# Fitting a nanobody to the exodeoxyribonuclease 7 small subunit

An arginine stands out at this site: it sits on an N-terminal loop, a positive charge beside a helix lined with acidic side chains. The target is the exodeoxyribonuclease 7 small subunit from Corynebacterium nuruki, and the binder is a nanobody. All structures here are predicted, and every verdict on binding is computed from them rather than measured.

Target sequence: MTEPTQQQTFRPLDDLSYEQARDELVEVVKILELGQMSLDESLRYWERGEELAAYCGRYLDGASKKVEEALARRDGEGQGREQGPEQGQA

Starting nanobody: QVQLVESGGGLVQVGGSLRLSCVVSGSIFDISAVGWYRQAPGKRREMVADIYSGGSTNYAGSVKGRFTISRDNAKKTSYLQMNNVKPEDTGVYYCRLGPDDNYWGQGTQVTVSS

Predicted structure:
């Protein structure tokens, strides 16, 4: 019999790289899809999945901003370019 | 039910190598991360390495470059290859299945002799 104190749960997010958080999110979703756990455990896993998804989203947003900032710096200080609405894609 | 069985522990000389195995019963292995942890007498259980089903890995700094975690999904087994072992690697090694800490093996003793 295990009687864990409430601290024996998921790995701390701060210890996970993006790739690890993404992989754990996939794992959590697949375990939930199996439907072989109690309602209480399913709720805990669902909440973890939301936490991991938010973490991955924040990580990707930060990476996107860094790329955009790096590209802007490479364009230099002559960025008086006048772009019309003629570009068709992201 | 999920059951985990570690094996491969024993005596190993300093600088030697040892391979631990964790066999998991149940199909959930294929979608689950496997972690290896260790506990020396009088110390807390500490993470050694993790491997996710997608292949990403993580290592404790004290074992990086010396230990390698791997998995074979066909055999439902994770391996921990321990190379260049040191006296501080002595302890009971446990495998863990899944994203939380609900499923553990019983452990296998590793003793590094000088």

Numbering runs sequentially along each chain, without an antibody scheme. At the start, the binder's CDR1 and CDR2 lie along the acidic helix, while CDR3 reaches the target's loop and a hydrophobic patch around Phe10, Ile31 and Tyr45. Each step edits the current lead and is compared with it.

## Step 1: S32R

S32R, in CDR1, is predicted to strengthen binding and becomes the current lead. The serine only grazes the target's Glu27, whereas the longer arginine lies against the target's Ile31, probably using its aliphatic stem. Nearby, binder Ile31 reaches target Leu34, and binder Ser53 gains hydrogen bonds to Glu27. These gains appear to outweigh losses elsewhere, including the hydrogen bond from binder Tyr52 to target Glu24.

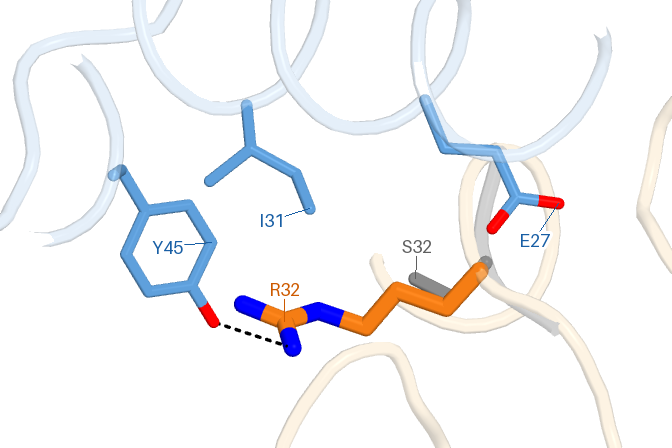
S32R with target Glu27, Ile31 and Tyr45; in close-ups the old side chain is gray, the new one orange and target residues blue. Dashes in these pictures mark polar contacts in a single prediction; a bond that most other predictions lack is treated as absent in the text.

## Step 2: Y52R and S56R

With Y52R and S56R in CDR2, predicted binding is much weaker, so the current lead stays. Arginines look natural against an acidic helix, and they do form salt bridges, Arg52 with target Glu27 and Arg56 with target Asp23. But the tyrosine's packing on target Gln20 and Glu24 disappears, as do the serine's hydrogen bonds to Asp23, and Arg56 lands near the target's like-charged Arg22. Charge pairing seems a poor substitute for close fit here.

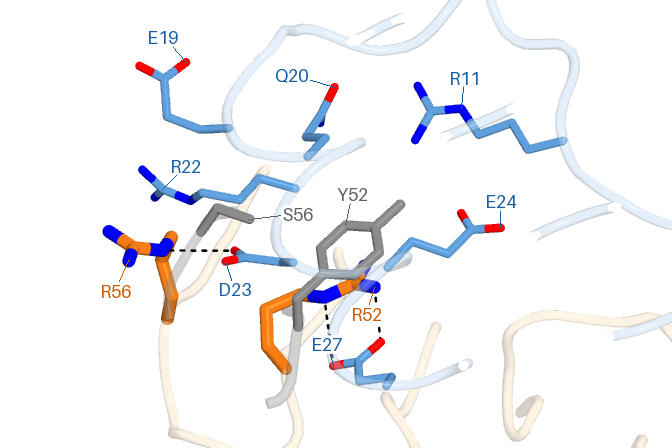
Y52R and S56R with target residues including Gln20, Arg22, Asp23, Glu24 and Glu27.

## Step 3: I31N and S53Y

I31N in CDR1 plus S53Y in CDR2 is expected to hurt badly, and neither is kept. The binder's isoleucine covers target Lys30, Ile31 and Leu34, while the polar asparagine retains only Lys30. Ser53 hydrogen-bonds to target Glu27, but the bulky tyrosine finds no stable contact. Either loss could account for the result.

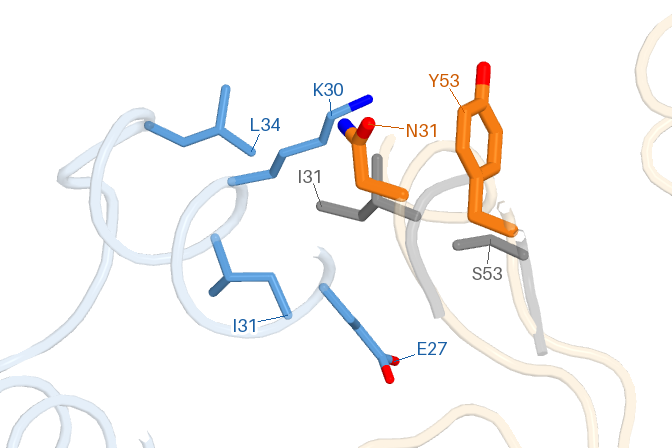
I31N and S53Y with target Glu27, Lys30, Ile31 and Leu34.

## Step 4: S56R and D100I

Pairing S56R with the CDR3 edit D100I has a strongly negative predicted effect, and the pair is dropped. In the current lead, binder Ser56 hydrogen-bonds to target Asp23 and binder Asp100 to target Tyr45. The variant cannot be placed reliably on the target, so there are no new contacts to interpret. S56R now appears in two heavy losses, though never alone.

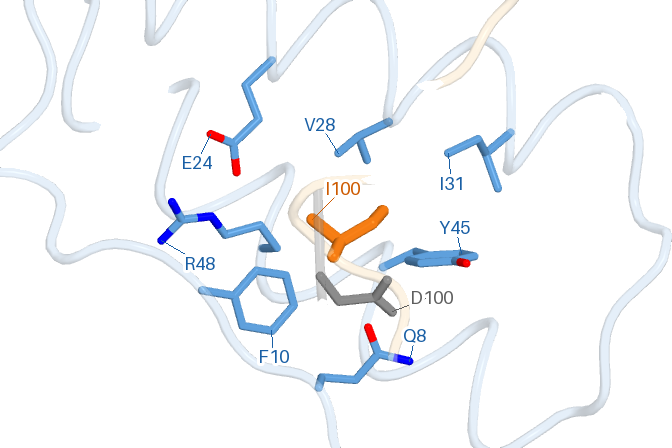
D100I with target residues including Gln8, Phe10 and Tyr45.

## Step 5: Y52F and N58D

Predicted binding is stronger with Y52F and N58D, and both CDR2 edits enter the current lead. Phenylalanine covers the same target residues as tyrosine (Gln20, Asp23 and Glu24), so the hydroxyl looks dispensable. Asp58 keeps the asparagine's contact with Gln20 and adds a salt bridge to target Arg11. That bridge is a plausible source of the gain, although the edits are not separated.

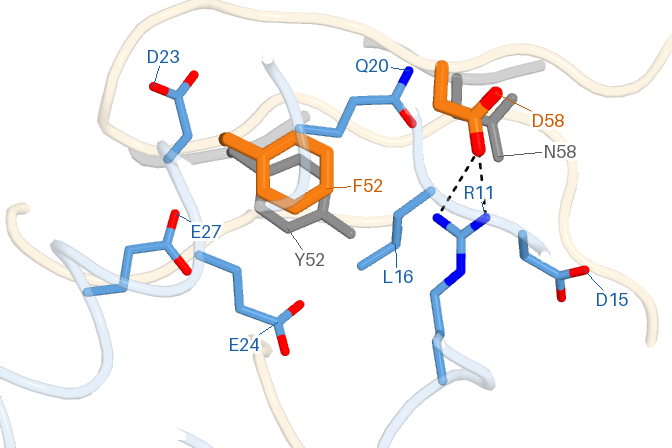
Y52F and N58D with target residues including Arg11, Gln20, Asp23 and Glu24.

## Step 6: P99N

P99N, in CDR3, is predicted to weaken binding severely and is discarded. The proline nestles among target Phe10, Glu24, Ile31 and Tyr45; with asparagine, the model finds no trustworthy arrangement of the complex. Proline offers both a nonpolar ring and a constrained backbone, and this single edit suggests that one or both matter greatly.

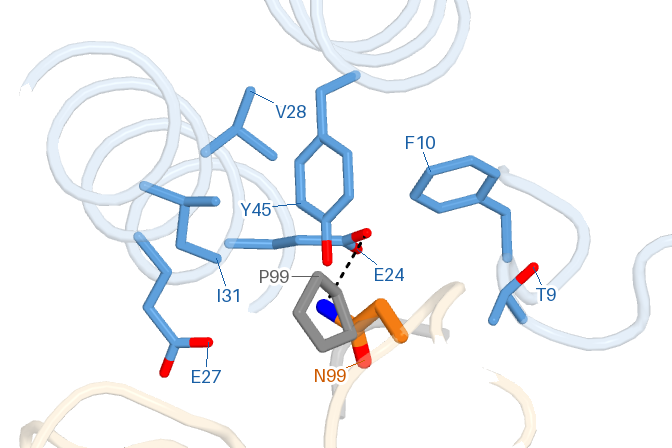
P99N with target residues including Phe10, Glu24, Ile31 and Tyr45.

## Step 7: G55P and D100A

G55P in CDR2 and D100A in CDR3 leave predicted binding about the same, so the current lead is retained. Position 55 only brushes target Asp23 as either glycine or proline. Ala100 still touches target Gln8 and Phe10 but gives up the aspartate's packing and hydrogen bond with Tyr45. That bond seems expendable, unless something compensates, such as the new contact between binder Ile28 and target Leu34.

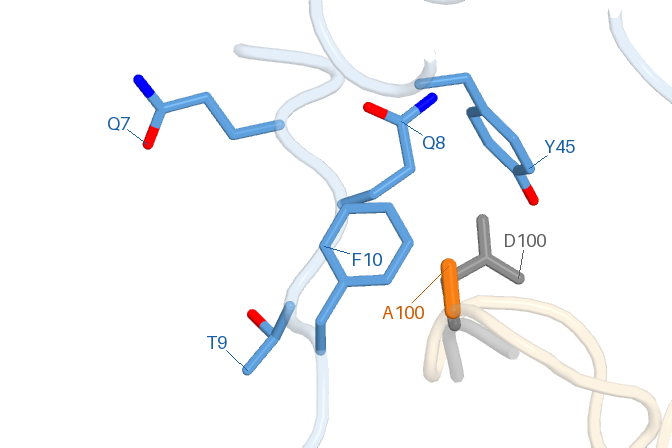
D100A with target residues including Gln8, Phe10 and Tyr45.

## Step 8: R32S and A33Y

R32S with A33Y, both in CDR1, is expected to hurt considerably and is not carried forward. Returning to serine leaves position 32 with only glancing contact on the target's Ile31, undoing the edit from step 1. Tyr33 keeps the alanine's backbone hydrogen bond to target Glu27 and adds packing and a hydrogen bond with target Arg11. The reversion probably explains part of the drop, and the tyrosine's own effect remains unclear.

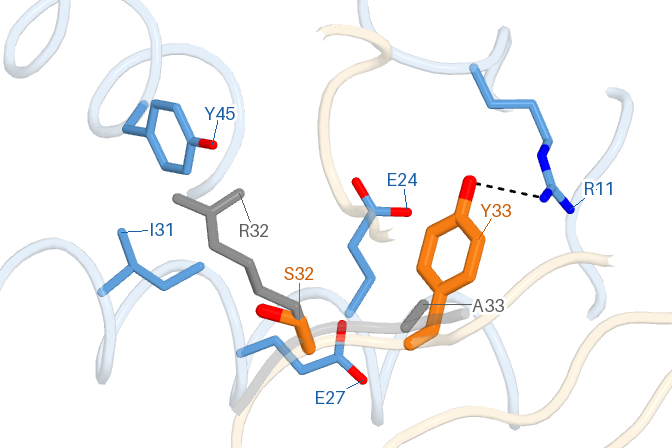
R32S and A33Y with target residues including Arg11, Glu27 and Ile31.

## Step 9: F52L

F52L alone makes predicted binding far weaker, so phenylalanine stays. Leucine touches target Gln20, Asp23 and Glu24 just as the ring does, and even adds Glu27, while binder Asp100 loses target Gln8. These contacts hardly explain so large a drop. Perhaps a flat aromatic face fits this stretch of helix better than a branched side chain.

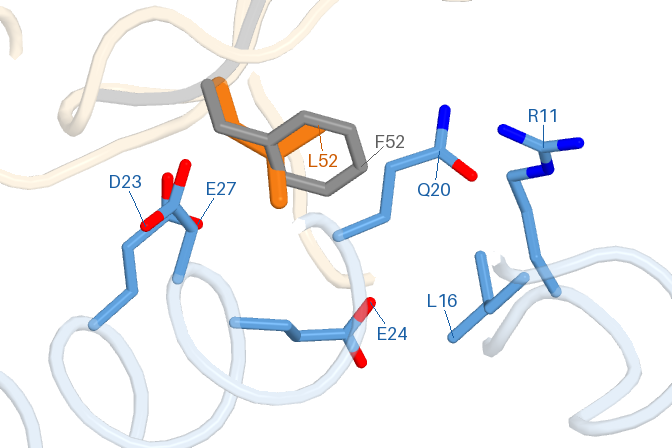
F52L with target residues including Gln20, Asp23, Glu24 and Glu27.

## Step 10: S56N and N102D

For S56N in CDR2 with N102D in CDR3, the predicted effect is negative, and the current lead stands. Asn56 preserves the serine's hydrogen bonds to target Asp23. Position 102 changes more, trading a hydrogen bond to the backbone of target Gln7 for a salt bridge with target Arg44, close to target Glu41. Repulsion from that glutamate and the lost loop contact may outweigh the bridge, though S56N could contribute.

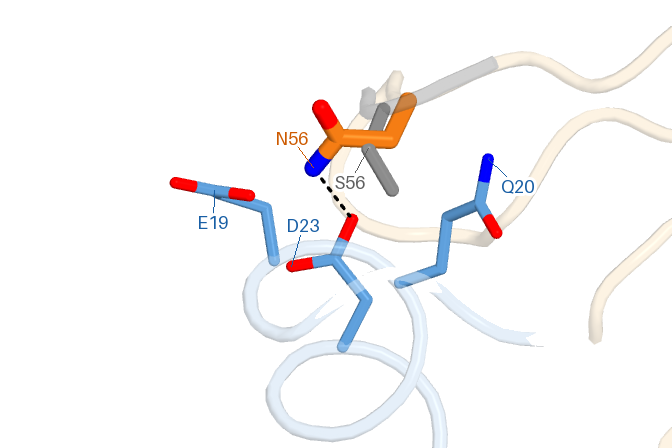
S56N with target Glu19, Gln20 and Asp23.

## Step 11: I31V and D58Y

I31V and D58Y together make no appreciable difference to predicted binding and are set aside. Of the isoleucine's target contacts, the shorter valine keeps only Leu34. Tyr58 gives up the salt bridge to target Arg11, instead lying along Glu19, Gln20 and Asp23 and hydrogen-bonding to Asp23 and the Glu19 backbone. Binder Ser53 also loses its hydrogen bonds to target Glu27, so gains and losses may simply cancel.

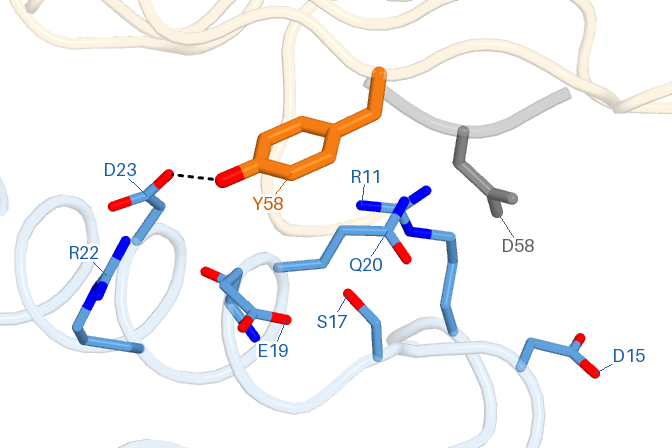
D58Y with target residues including Arg11, Glu19, Gln20 and Asp23.

## Step 12: S56N and D100W

Combining S56N with D100W is predicted to weaken binding sharply, and neither is adopted. Asn56 again holds target Asp23. Trp100 loses the aspartate's hydrogen bond to target Tyr45 but spreads further, reaching Thr9, Glu41 and Arg44, while binder Asp101 picks up a bond to Tyr45. Binder Asp58 slips off target Gln20. The contacts give no clear cause, and touching more residues evidently does not guarantee a better prediction.

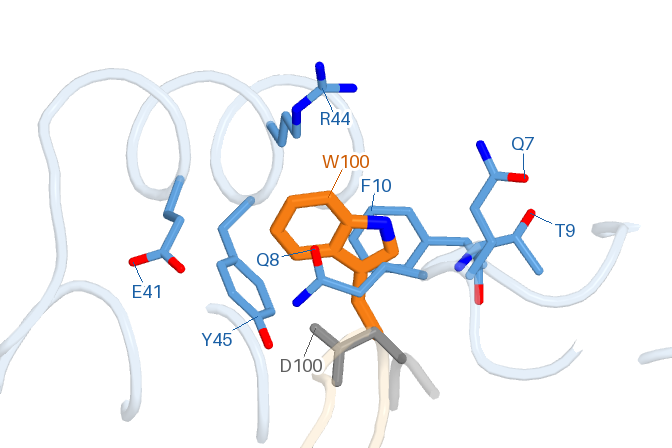
D100W with target residues including Thr9, Phe10, Glu41, Arg44 and Tyr45.

## Step 13: R32Y and G54Y

Predicted binding is much weaker with R32Y in CDR1 and G54Y in CDR2, leaving the current lead unchanged. Tyr32 rests on the target's Ile31, as the arginine does, and Tyr54 packs against target Asp23, which the glycine scarcely reaches. Next door, however, binder Ser53 loses its packing and hydrogen bonds with target Glu27. Replacing the flexible glycine may distort the CDR2 turn, although R32Y could share responsibility.

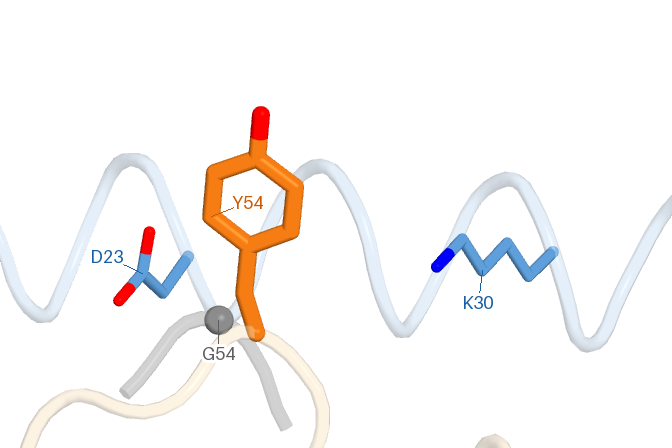
G54Y with target Asp23 and Lys30.

## Step 14: A33Q and F52Y

With A33Q and F52Y, the predicted effect is roughly neutral, and the current lead holds. Gln33 keeps the backbone hydrogen bond to target Glu27 and adds side-chain bonds to Glu24 and Glu27. Tyr52 packs as phenylalanine does and also hydrogen-bonds to target Arg11. The extra bonds may only repay the cost of taking these polar groups out of water.

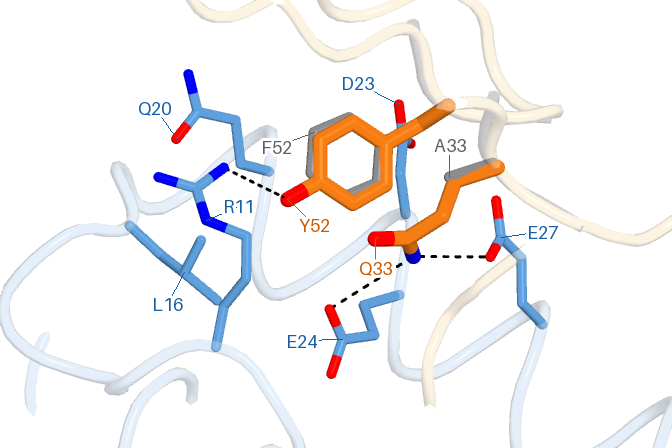
A33Q and F52Y with target residues including Arg11, Glu24 and Glu27.

## Step 15: A33S and F52W

A33S with F52W is expected to help, and this variant becomes the current lead. Ser33 makes the same backbone hydrogen bond to target Glu27 as alanine. Trp52 retains target Gln20, Asp23 and Glu24, extends to Leu16 and Glu27, and hydrogen-bonds to Glu24, presumably through its indole NH. Binder Ser56 loses its contact with target Glu19. The larger ring is the likelier contributor, but neither edit is tested alone.

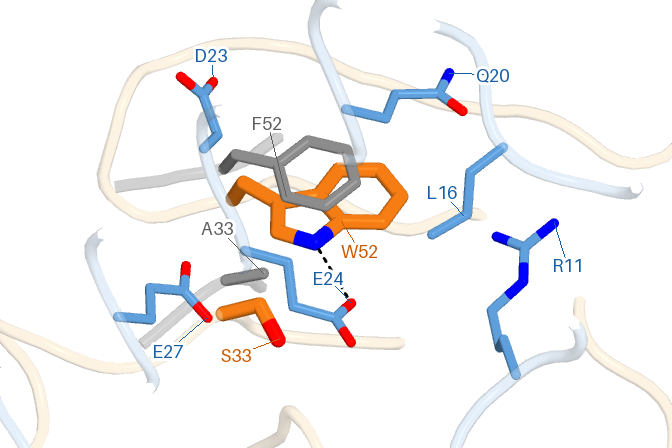
A33S and F52W with target residues including Leu16, Gln20, Asp23, Glu24 and Glu27.

## Step 16: D50G and D100W

D50G in CDR2 together with D100W is predicted to weaken binding, so both are left out. Glycine removes the salt bridge between binder Asp50 and target Arg11 and offers no lasting contact in return. Trp100 exchanges the aspartate's hydrogen bond to target Tyr45 for one to the Gln8 backbone and broader packing. As in step 12, binder Asp58 leaves target Gln20. Both the missing bridge and the tryptophan are suspects.

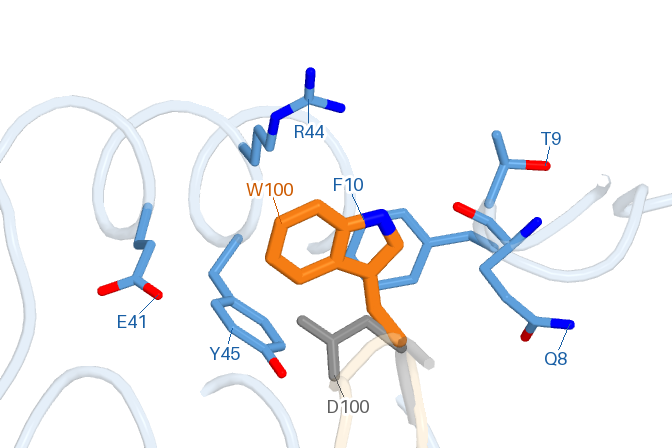
D100W with target residues including Gln8, Thr9, Phe10, Arg44 and Tyr45.

## The resulting design

The best design overall comes from step 15 and carries S32R, A33S, Y52W and N58D relative to the start. Its predicted binding is far stronger than the starting nanobody's, and its interface is modelled with confidence. In this model, binder Arg32 also hydrogen-bonds to target Tyr45.

Final sequence: QVQLVESGGGLVQVGGSLRLSCVVSGSIFDIRSVGWYRQAPGKRREMVADIWSGGSTDYAGSVKGRFTISRDNAKKTSYLQMNNVKPEDTGVYYCRLGPDDNYWGQGTQVTVSS

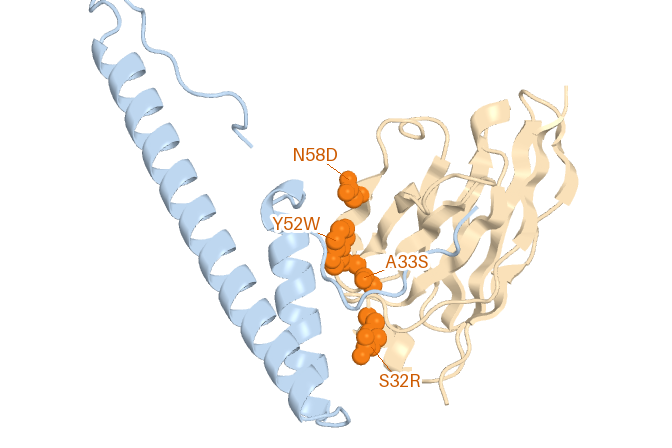
The whole final complex, with the target pale blue, the binder pale orange and side chains that differ from the start as orange spheres.

## What this target wants from a binder

On the acidic helix, the predictions favor an aromatic ring at binder position 52, with tryptophan in the best design, and small residues around it. Ser53 and the backbone of position 33 hydrogen-bond to target Glu27, and Ser56 to target Asp23. Target Arg11 is met by binder Asp50 and Asp58, although a variant with Tyr58 does about as well.

At the hydrophobic patch, they favor Pro99 against target Phe10, Ile31 and Tyr45. Beside it, they prefer a nonpolar residue at binder position 31 to reach target Leu34, and arginine over serine at 32. Position 100 appears to suit a small side chain, either aspartate or alanine, while binder Asp101 holds the backbone of target Thr9.

The clearest things to avoid are leucine at 52 and asparagine at 99, each strongly unfavorable on its own in the predictions. Paired edits also argue, less firmly, against arginine at 52 or 56, asparagine at 31 or 56, tyrosine at 53 or 54, and isoleucine or tryptophan at 100. Overall, the predictions favor preserving the close fit to the helix and the patch over adding charge or bulk wherever it can make a contact.